The starting design was an antibody Fv set against methylated-DNA--[protein]-cysteine S-methyltransferase from Acidobacteriota, a member of a family of DNA repair enzymes. Every structure and binding effect described here was computed, and none was measured.

Target sequence: MAQIPWNQRVWRLVNRIPEGRVASYGQIARLLGEPRKARHVGYALAATPPGLIIPWQRVVNGQGRISFPEHSEKYRRQRGKLEDEGVEFSESGRINLRLFGWQPEG

Starting design: VH: QVQLLESGAELARPGASVKLSCKASGYFFQAHRIQWVRQRPGQGLEWIGAIFPLNGYKRYSQKFKGKATLTADTSSSTASMQLSSLASEDSAVYYCARGMGTDDYWGQGTSVTVSS VL: DIQMTQSPSSLSASLGGKVTITCKANQDTYAELAWYQHKPGKGPRLLIYYASKLASGISSRFSGSGSGRDYSFSISNLEPEDAATYYCLQYDRSPYTFGGGTKLEIK

This is the structural model for those sequences.
Amino acid sequence: MAQIPWNQRVWRLVNRIPEGRVASYGQIARLLGEPRKARHVGYALAATPPGLIIPWQRVVNGQGRISFPEHSEKYRRQRGKLEDEGVEFSESGRINLRLFGWQPEG
Amino acid sequence: QVQLLESGAELARPGASVKLSCKASGYFFQAHRIQWVRQRPGQGLEWIGAIFPLNGYKRYSQKFKGKATLTADTSSSTASMQLSSLASEDSAVYYCARGMGTDDYWGQGTSVTVSS
Amino acid sequence: DIQMTQSPSSLSASLGGKVTITCKANQDTYAELAWYQHKPGKGPRLLIYYASKLASGISSRFSGSGSGRDYSFSISNLEPEDAATYYCLQYDRSPYTFGGGTKLEIK
């Protein structure tokens, strides 16, 4: 009867993404058994309570891009945090998911 | 347990270079950044830069670009910092650290003295 | 670069007392701010991270608060071992930057 709420499941899984790796919203949704809820992963990250520390910067879209507008403060913060973790961006602002994608099975 | 053991004190002349080392143990070295901080006599702490040993990716404070060069050797679990073109201003204690601002581990510090 | 202005630069206080140190950033650091204790001959020691969270093994006599650009750090029930220099650090984005430090003397 006790089911962990969607947002908490997202936060717990995102917290497992290692430094220097990224996951897509779709990948997170699939790992949670809800492959069609990629948009709801985004909503859960946006609803993270103050004081809950999770590596939100490690979630990108399926094309390896940061979802925030390129000139926004949130884009600059996310990109800076990922670069500090050793993640490389192409000239066009894409992350190579084959190199930096999270592979939770090892 | 995690330990960072720094190399011994250095005495150098102006214009020389020195290489400081930070040997890590007790964790998977490749997966964690090593960061470097200095303190000049009578001054506060200054962040120098960081290296991610797995892929060699580096970040430097602008002040230390061209002065400091960070490297990492995964086979020996050792991060190193080379300080080039030494001047008296480079006399300081230099620290290596892992996990700054979250789950910190610090070396004991290496004193560098530059004297003519 | 984010500049951290820490005050005061020095303090003198009595055993059992309380002190408060502040740091102001010139830009939002999003609570990615830590407080360190530093004694001569030793590496810095993390006391507080994420503005207000107590680091592992650290006494609850140490506390932190703040958000945005304005942060405070306090030590209650001062003990002789608290004599040290204290620094804030923003770690939101490179380059990471320390405040100028506060030297605490216990009289």
């Amino acid at each position: 009867m006790a089911q962990i709420p969607w947002n908490q499941r997202v936060w717990r899984l995102v917290n497992r993404i290692p430094e220097g790796r990224v996951a897509s919203y779709g990948q997170i949704a699939r790992l949670l058994g809800e492959p069609r809820k990629a948009r709801h992963v985004g909503y859960a990250l946006a609803a993270t309570p103050p004081g809950l520390i999770i590596p939100w910067q490690r979630v990108v879209n399926g094309q390896g891009r940061i979802s925030f507008p390129e000139h926004s403060e949130k884009y600059r913060r996310q990109r800076g945090k990922l670069e500090d973790e050793g993640v490389e961006f192409s000239e066009s602002g894409r992350i190579n998911l084959r190199l930096f994608g999270w592979q939770p099975e090892g | 347990q995690v330990q960072l053991l720094e190399s011994g004190a250095e005495l150098a002349r102006p214009g020389a270079s020195v290489k400081l080392s930070c040997k890590a143990s007790g964790y998977f070295f490749q997966a964690h950044r090593i960061q470097w901080v200095r303190q000049r006599p009578g001054q506060g702490l200054e962040w120098i830069g960081a290296i991610f040993p797995l892929n060699g990716y580096k970040r430097y404070s602008q002040k230390f670009k061209g002065k400091a060069t960070l490297t990492a050797d995964t086979s020996s679990s050792t991060a190193s910092m080379q300080l080039s073109s030494l001047a008296s201003e480079d006399s300081a204690v230099y620290y290596c650290a892992r996990g700054m601002g979250t789950d910190d581990y610090w070396g004991q510090g290496t004193s560098v003295t530059v004297s003519s | 670069d984010i500049q951290m202005t820490q005050s005061p630069s020095s303090l003198s206080a009595s055993l059992g007392g309380k002190v408060t140190i502040t740091c102001k950033a010139n830009q939002d650091t999003y609570a990615e701010l830590a407080w360190y204790q530093h004694k001569p001959g030793k590496g810095p020691r993390l006391l507080i991270y994420y503005a207000s969270k107590l680091a592992s093994g650290i006494s609850s006599r140490f506390s932190g608060s703040g958000s945005g650009r304005d942060y405070s750090f306090s030590i209650s029930n001062l003990e002789p071992e608290d004599a040290a220099t204290y620094y804030c650090l923003q770690y939101d984005r490179s380059p990471y930057t320390f405040g100028g430090g506060t030297k605490l003397e216990i009289k």

Numbering runs sequentially along each chain. Antibody residues carry H: for the heavy chain or L: for the light chain, and residues without a prefix belong to the target.

The heavy chain met the target's loops and an acidic stretch of helix. H:Arg33 formed a salt bridge with Glu19 and a hydrogen bond to the backbone of Asp84, whose side chain paired with H:Arg59. H:Phe52, H:Asn55 and H:Tyr57 gathered around Gly86.

The light chain faced the basic part of that helix. L:Asp92 paired with Arg77 and Lys81, L:Glu32 also reached Lys81, L:Tyr30 lay against Arg77, and L:Ser94 hydrogen-bonded to Asp84. L:Tyr50 and L:Lys53 rested on Ile53 in a nearby loop. This design was the first template, the best design so far on which each candidate was built.

Introduced into the template, L:Tyr30 to Ile produced a large loss in predicted binding. This CDR-L1 tyrosine had lain against Arg77, and with isoleucine no reliable pose emerged. A flat ring can cover an arginine side chain in a way that a short, branched one probably cannot.

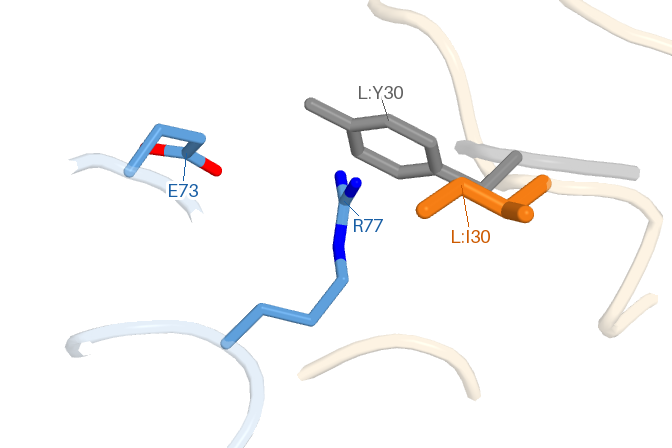
L:Tyr30 to Ile near Glu73 and Arg77, with the old side chain gray, the new one orange and target residues blue. Here and below, any dashes link polar atoms that lie close in one sampled model; a bond that most other predictions lack is treated as absent in the text.

The next candidate, H:Tyr57 to Phe in CDR-H2, was predicted to be indistinguishable from the template. The ring still touched Glu83 and Gly86 but no longer Glu88, while H:Phe52 picked up Glu85. The hydroxyl appeared dispensable, though removing it earned nothing, and tyrosine stayed.

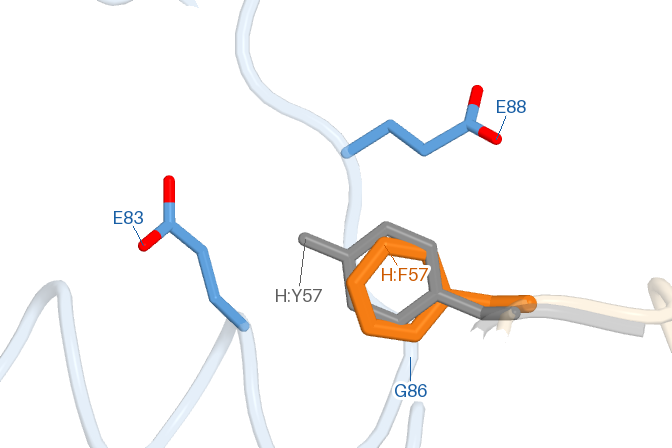
H:Tyr57 to Phe, shown with Glu83, Gly86 and Glu88.

For H:Ala31 to Asp, the computed outcome against the template was flat. Both side chains only grazed Glu19 from CDR-H1, so the added charge was probably too peripheral to matter. Alanine was retained.

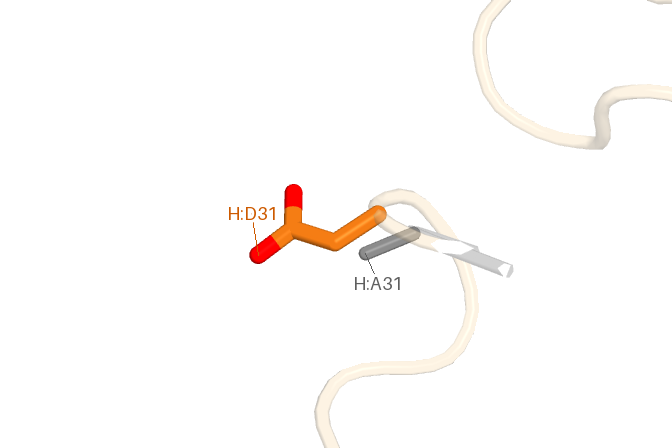
H:Ala31 to Asp, with no target residue near enough to draw.

With H:Arg33 to Tyr, H:Asn55 to Glu and H:Tyr57 to Ala together, the binder was predicted to grip far worse. It could not be placed with confidence. The mutations removed the charge partner of Glu19, put an acid beside an acidic patch and took away the ring over Gly86. Any of these could have contributed, and all were discarded.

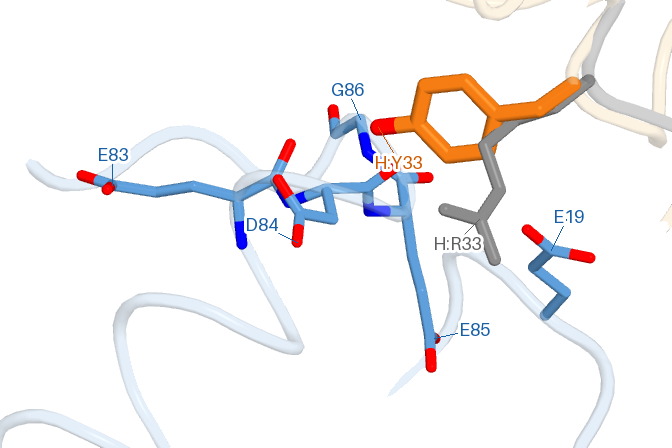
H:Arg33 to Tyr, laid onto the earlier design's pose, with Glu19, Glu83, Asp84, Glu85 and Gly86.

Introduced together, L:Ala31 to Lys, L:Glu32 to Tyr and L:Ser94 to Leu produced a predicted gain in binding. Position L:31 made no lasting contact before or after. Its CDR-L1 neighbor L:Tyr32 gave up the salt bridge to Lys81 and instead brushed Ile53, Trp56, Arg77 and Lys81. In CDR-L3, L:Leu94 packed against Asp84 and hydrogen-bonded to it through the backbone.

Elsewhere, L:Arg93 settled onto Gly80 and Asp84, and H:Phe52 onto Glu85. H:Arg33 lost its bond to the Asp84 backbone, and H:Tyr57 left Glu83. Added packing may have outweighed the lost contacts, but no single mutation could be credited. All three entered the template.

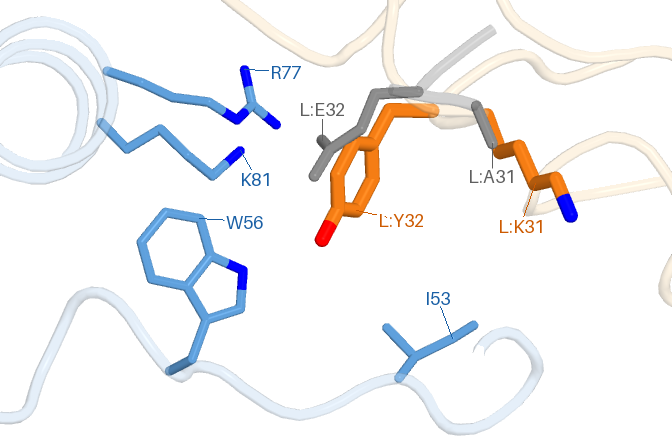
L:Glu32 to Tyr and L:Ala31 to Lys, shown with Ile53, Trp56, Arg77 and Lys81.

Tested alone, H:Arg33 to Tyr was predicted to bind far more loosely than the new template. The CDR-H1 arginine had both packed against Glu19 and paired with its charge, and the tyrosine variant had no dependable pose. A neutral ring cannot make that salt bridge, which suggests that this mutation could also have accounted for the earlier heavy-chain loss.

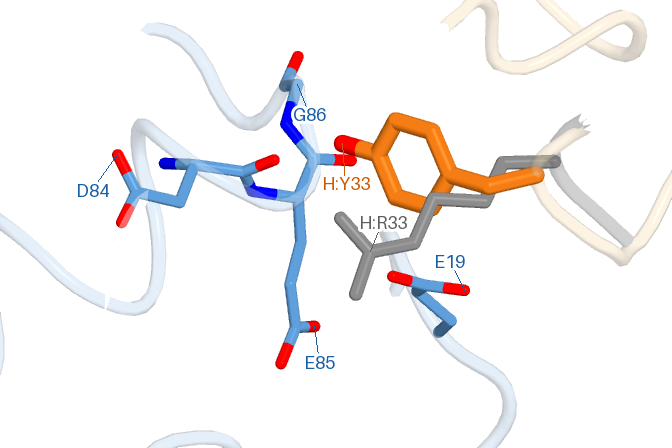
H:Arg33 to Tyr, laid onto the earlier design's pose, with Glu19, Asp84, Glu85 and Gly86.

Computed against the template, H:Asn55 to Phe came out level. By then the CDR-H2 asparagine only skimmed Gly86 and Phe100, whereas phenylalanine leaned on Arg21. One modest contact seemed to have replaced others, and the mutation was not kept.

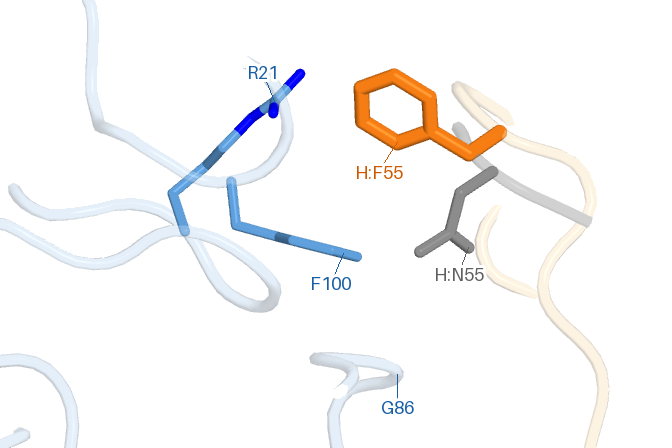
H:Asn55 to Phe, shown with the target's Arg21, Gly86 and Phe100.

With L:Asp92 to Glu, the binder was predicted to grip the target better. Both acids formed salt bridges from CDR-L3 to Arg77 and Lys81, along with a backbone hydrogen bond to Lys81, so the contacts alone did not explain the gain. Glutamate's extra methylene may have let the charges meet with less strain. This candidate became the template.

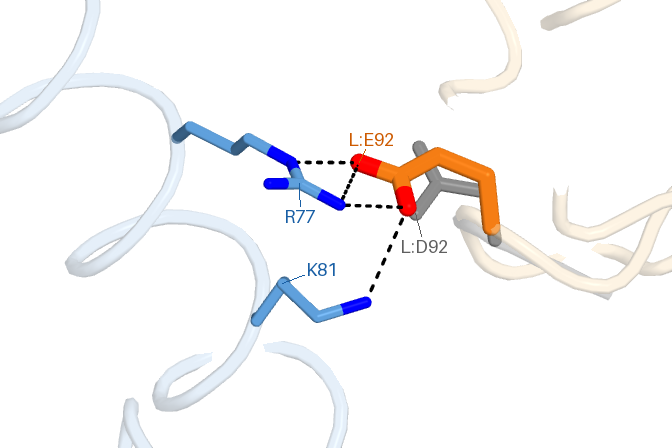
L:Asp92 to Glu beside Arg77 and Lys81.

Placed in that template, L:Leu94 to Pro caused a large drop in predicted binding. Leucine had packed on Asp84 and bonded to it through the backbone, while proline yielded no trustworthy pose. Proline lacks an amide hydrogen and restricts loop shape, either of which could have disrupted this contact.

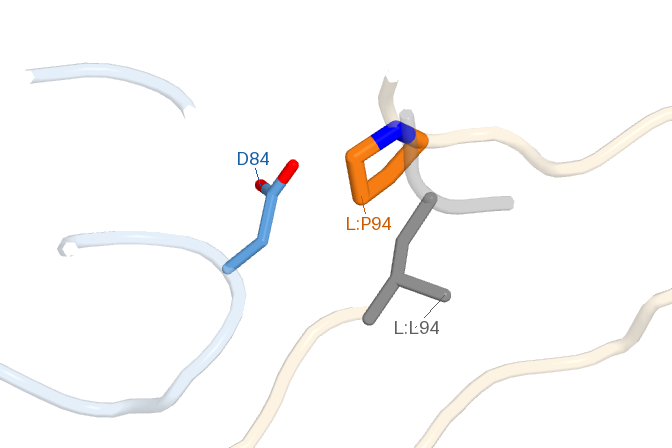
L:Leu94 to Pro beside Asp84.

H:Tyr57 to Met was expected to bind much like the template. Tyrosine had covered Asp84, Glu85 and Gly86, but methionine reached only Gly86. H:Arg33 also lost a backbone bond to Glu19, H:Phe52 slipped off Glu19, and H:Leu54 left Arg21. The thinner contacts did not account for the level result, but the position appeared tolerant. Tyrosine remained.

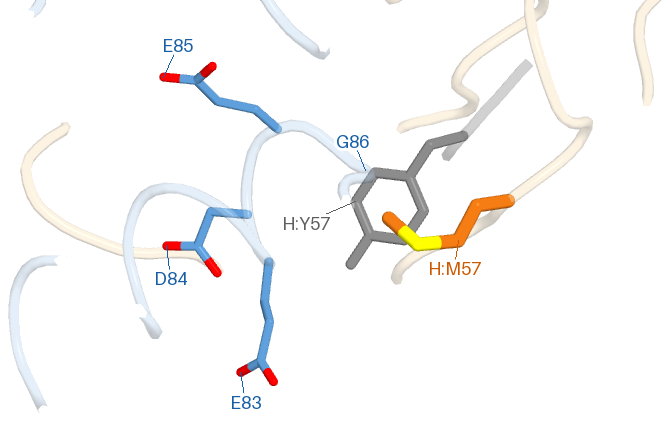
H:Tyr57 to Met, shown with Glu83, Asp84, Glu85 and Gly86.

For the combination of L:Tyr50 to Phe, L:Arg93 to Phe and L:Leu94 to His, the computed outcome was strongly negative. No convincing pose was found. The mutations removed the CDR-L2 hydroxyl that had bonded to the Pro50 backbone, the arginine that now formed a salt bridge with Asp84, and the leucine packed beside it. Their separate costs could not be resolved.

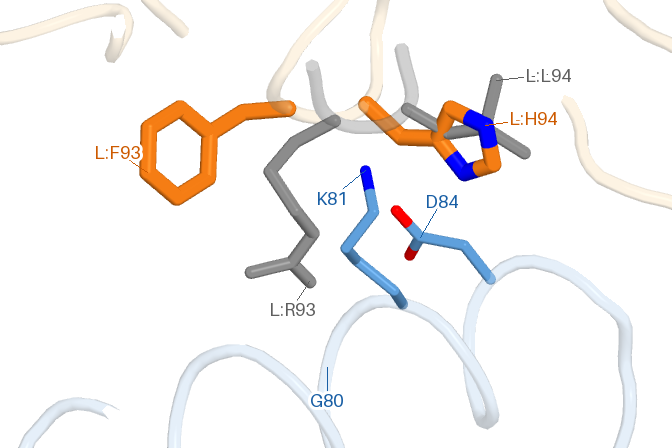
L:Arg93 to Phe and L:Leu94 to His, laid onto the earlier design's pose, with Gly80, Lys81 and Asp84.

With H:Gln30 to Asn, L:Tyr30 to Arg and L:Leu94 to Lys, the modelled grip was far worse. Again the pose was uncertain. H:Gln30 had made no steady contact, but L:Tyr30 had hydrogen-bonded to Glu73 and lain against Arg77, and L:Leu94 had held Asp84. An arginine next to Arg77 might be repelled, although this candidate could not isolate that effect. The template stood.

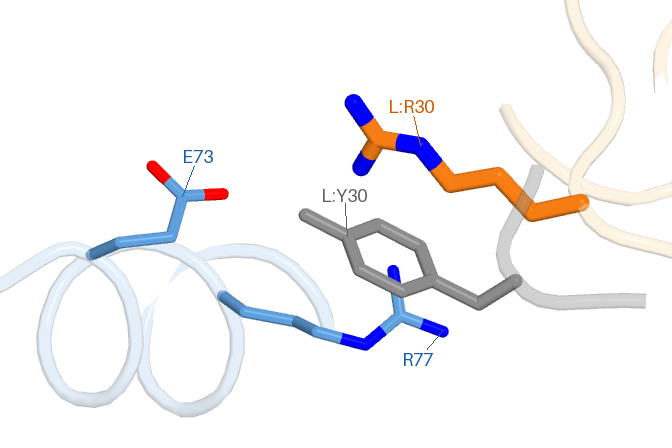
L:Tyr30 to Arg near Glu73 and Arg77.

Introduced into the template, L:Tyr30 to Phe produced no net change in predicted binding. The hydrogen bond to Glu73 disappeared, while the packing on Arg77 survived. Read alongside the isoleucine and arginine candidates, this suggested that the ring mattered more than the hydroxyl. Tyrosine was kept.

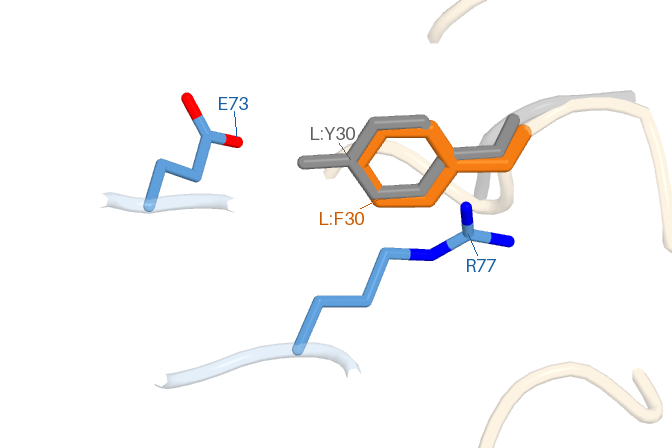
L:Tyr30 to Phe near Glu73 and Arg77.

L:Leu94 to Tyr was predicted to be far looser than the template. Tyrosine preserved both the backbone bond and the packing at Asp84, but the heavy chain lost contacts: the H:Arg33 backbone with Glu19, H:Leu54 with Arg21, and H:Tyr57 with Glu85. The larger ring may have nudged the heavy chain away, so leucine stayed.

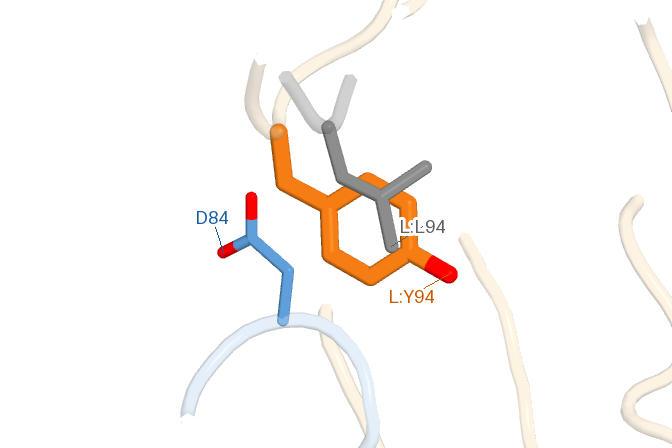
L:Leu94 to Tyr beside Asp84.

Computed against the template, L:Lys53 to Asn was positive for binding. Both residues hydrogen-bonded from CDR-L2 to the backbone of Gly51. Elsewhere, L:Tyr30 gained packing on Glu73, although L:Asp28 came close to that same acid, a potentially repulsive pairing. The shorter asparagine may have made the bond with less loss of flexibility, but the contacts gave no clear reason. The mutation was carried forward.

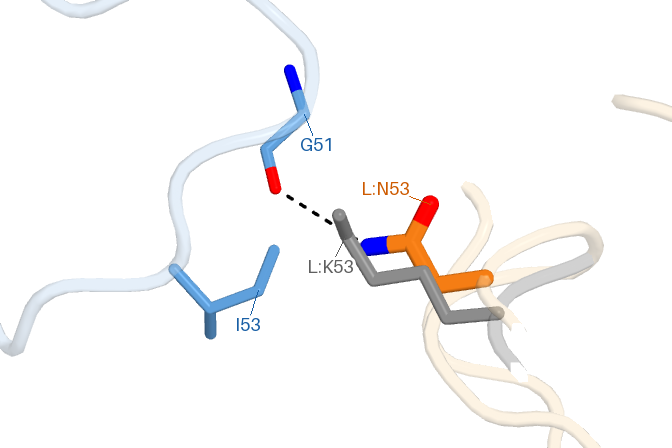
L:Lys53 to Asn, shown with Gly51 and Ile53.

That candidate was the best overall, with a confidently modelled interface and far better predicted binding than the start. It carried L:Lys31, L:Tyr32, L:Asn53, L:Glu92 and L:Leu94, with the heavy chain unchanged.

Final design: VH: QVQLLESGAELARPGASVKLSCKASGYFFQAHRIQWVRQRPGQGLEWIGAIFPLNGYKRYSQKFKGKATLTADTSSSTASMQLSSLASEDSAVYYCARGMGTDDYWGQGTSVTVSS VL: DIQMTQSPSSLSASLGGKVTITCKANQDTYKYLAWYQHKPGKGPRLLIYYASNLASGISSRFSGSGSGRDYSFSISNLEPEDAATYYCLQYERLPYTFGGGTKLEIK

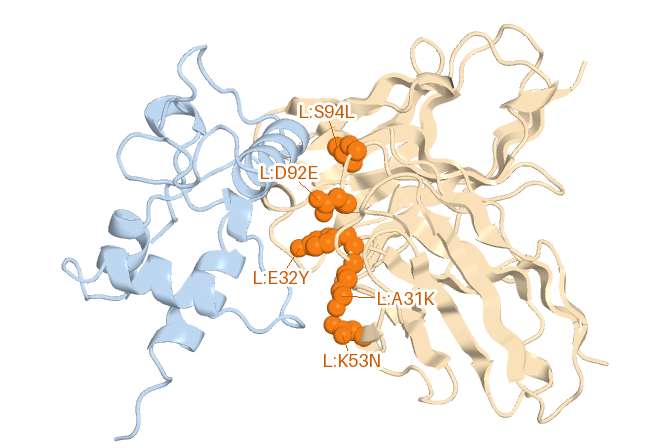
The whole final complex, with the target pale blue, the binder pale orange and side chains that differ from the start as orange spheres.

For this target, the predictions favor matching charges along the helix and the adjoining loop. That means arginine at H:33 for Glu19, and an acid at L:92, preferably glutamate, for Arg77 and Lys81. H:Arg59 and L:Arg93 paired with Asp84, though neither was tested alone. The models also favor an aromatic ring at L:30 over Arg77, asparagine at L:53 for the Gly51 backbone, and leucine at L:94 against Asp84. That leucine's benefit over serine was seen only together with L:Lys31 and L:Tyr32, the latter finally resting on Ile53 alongside L:Tyr50.

Positions H:31, H:55 and H:57 accepted the single mutations tried without a predicted gain. The predictions argue against trading H:Arg33 for tyrosine, giving up the ring at L:30, or putting proline or a bulky ring at L:94.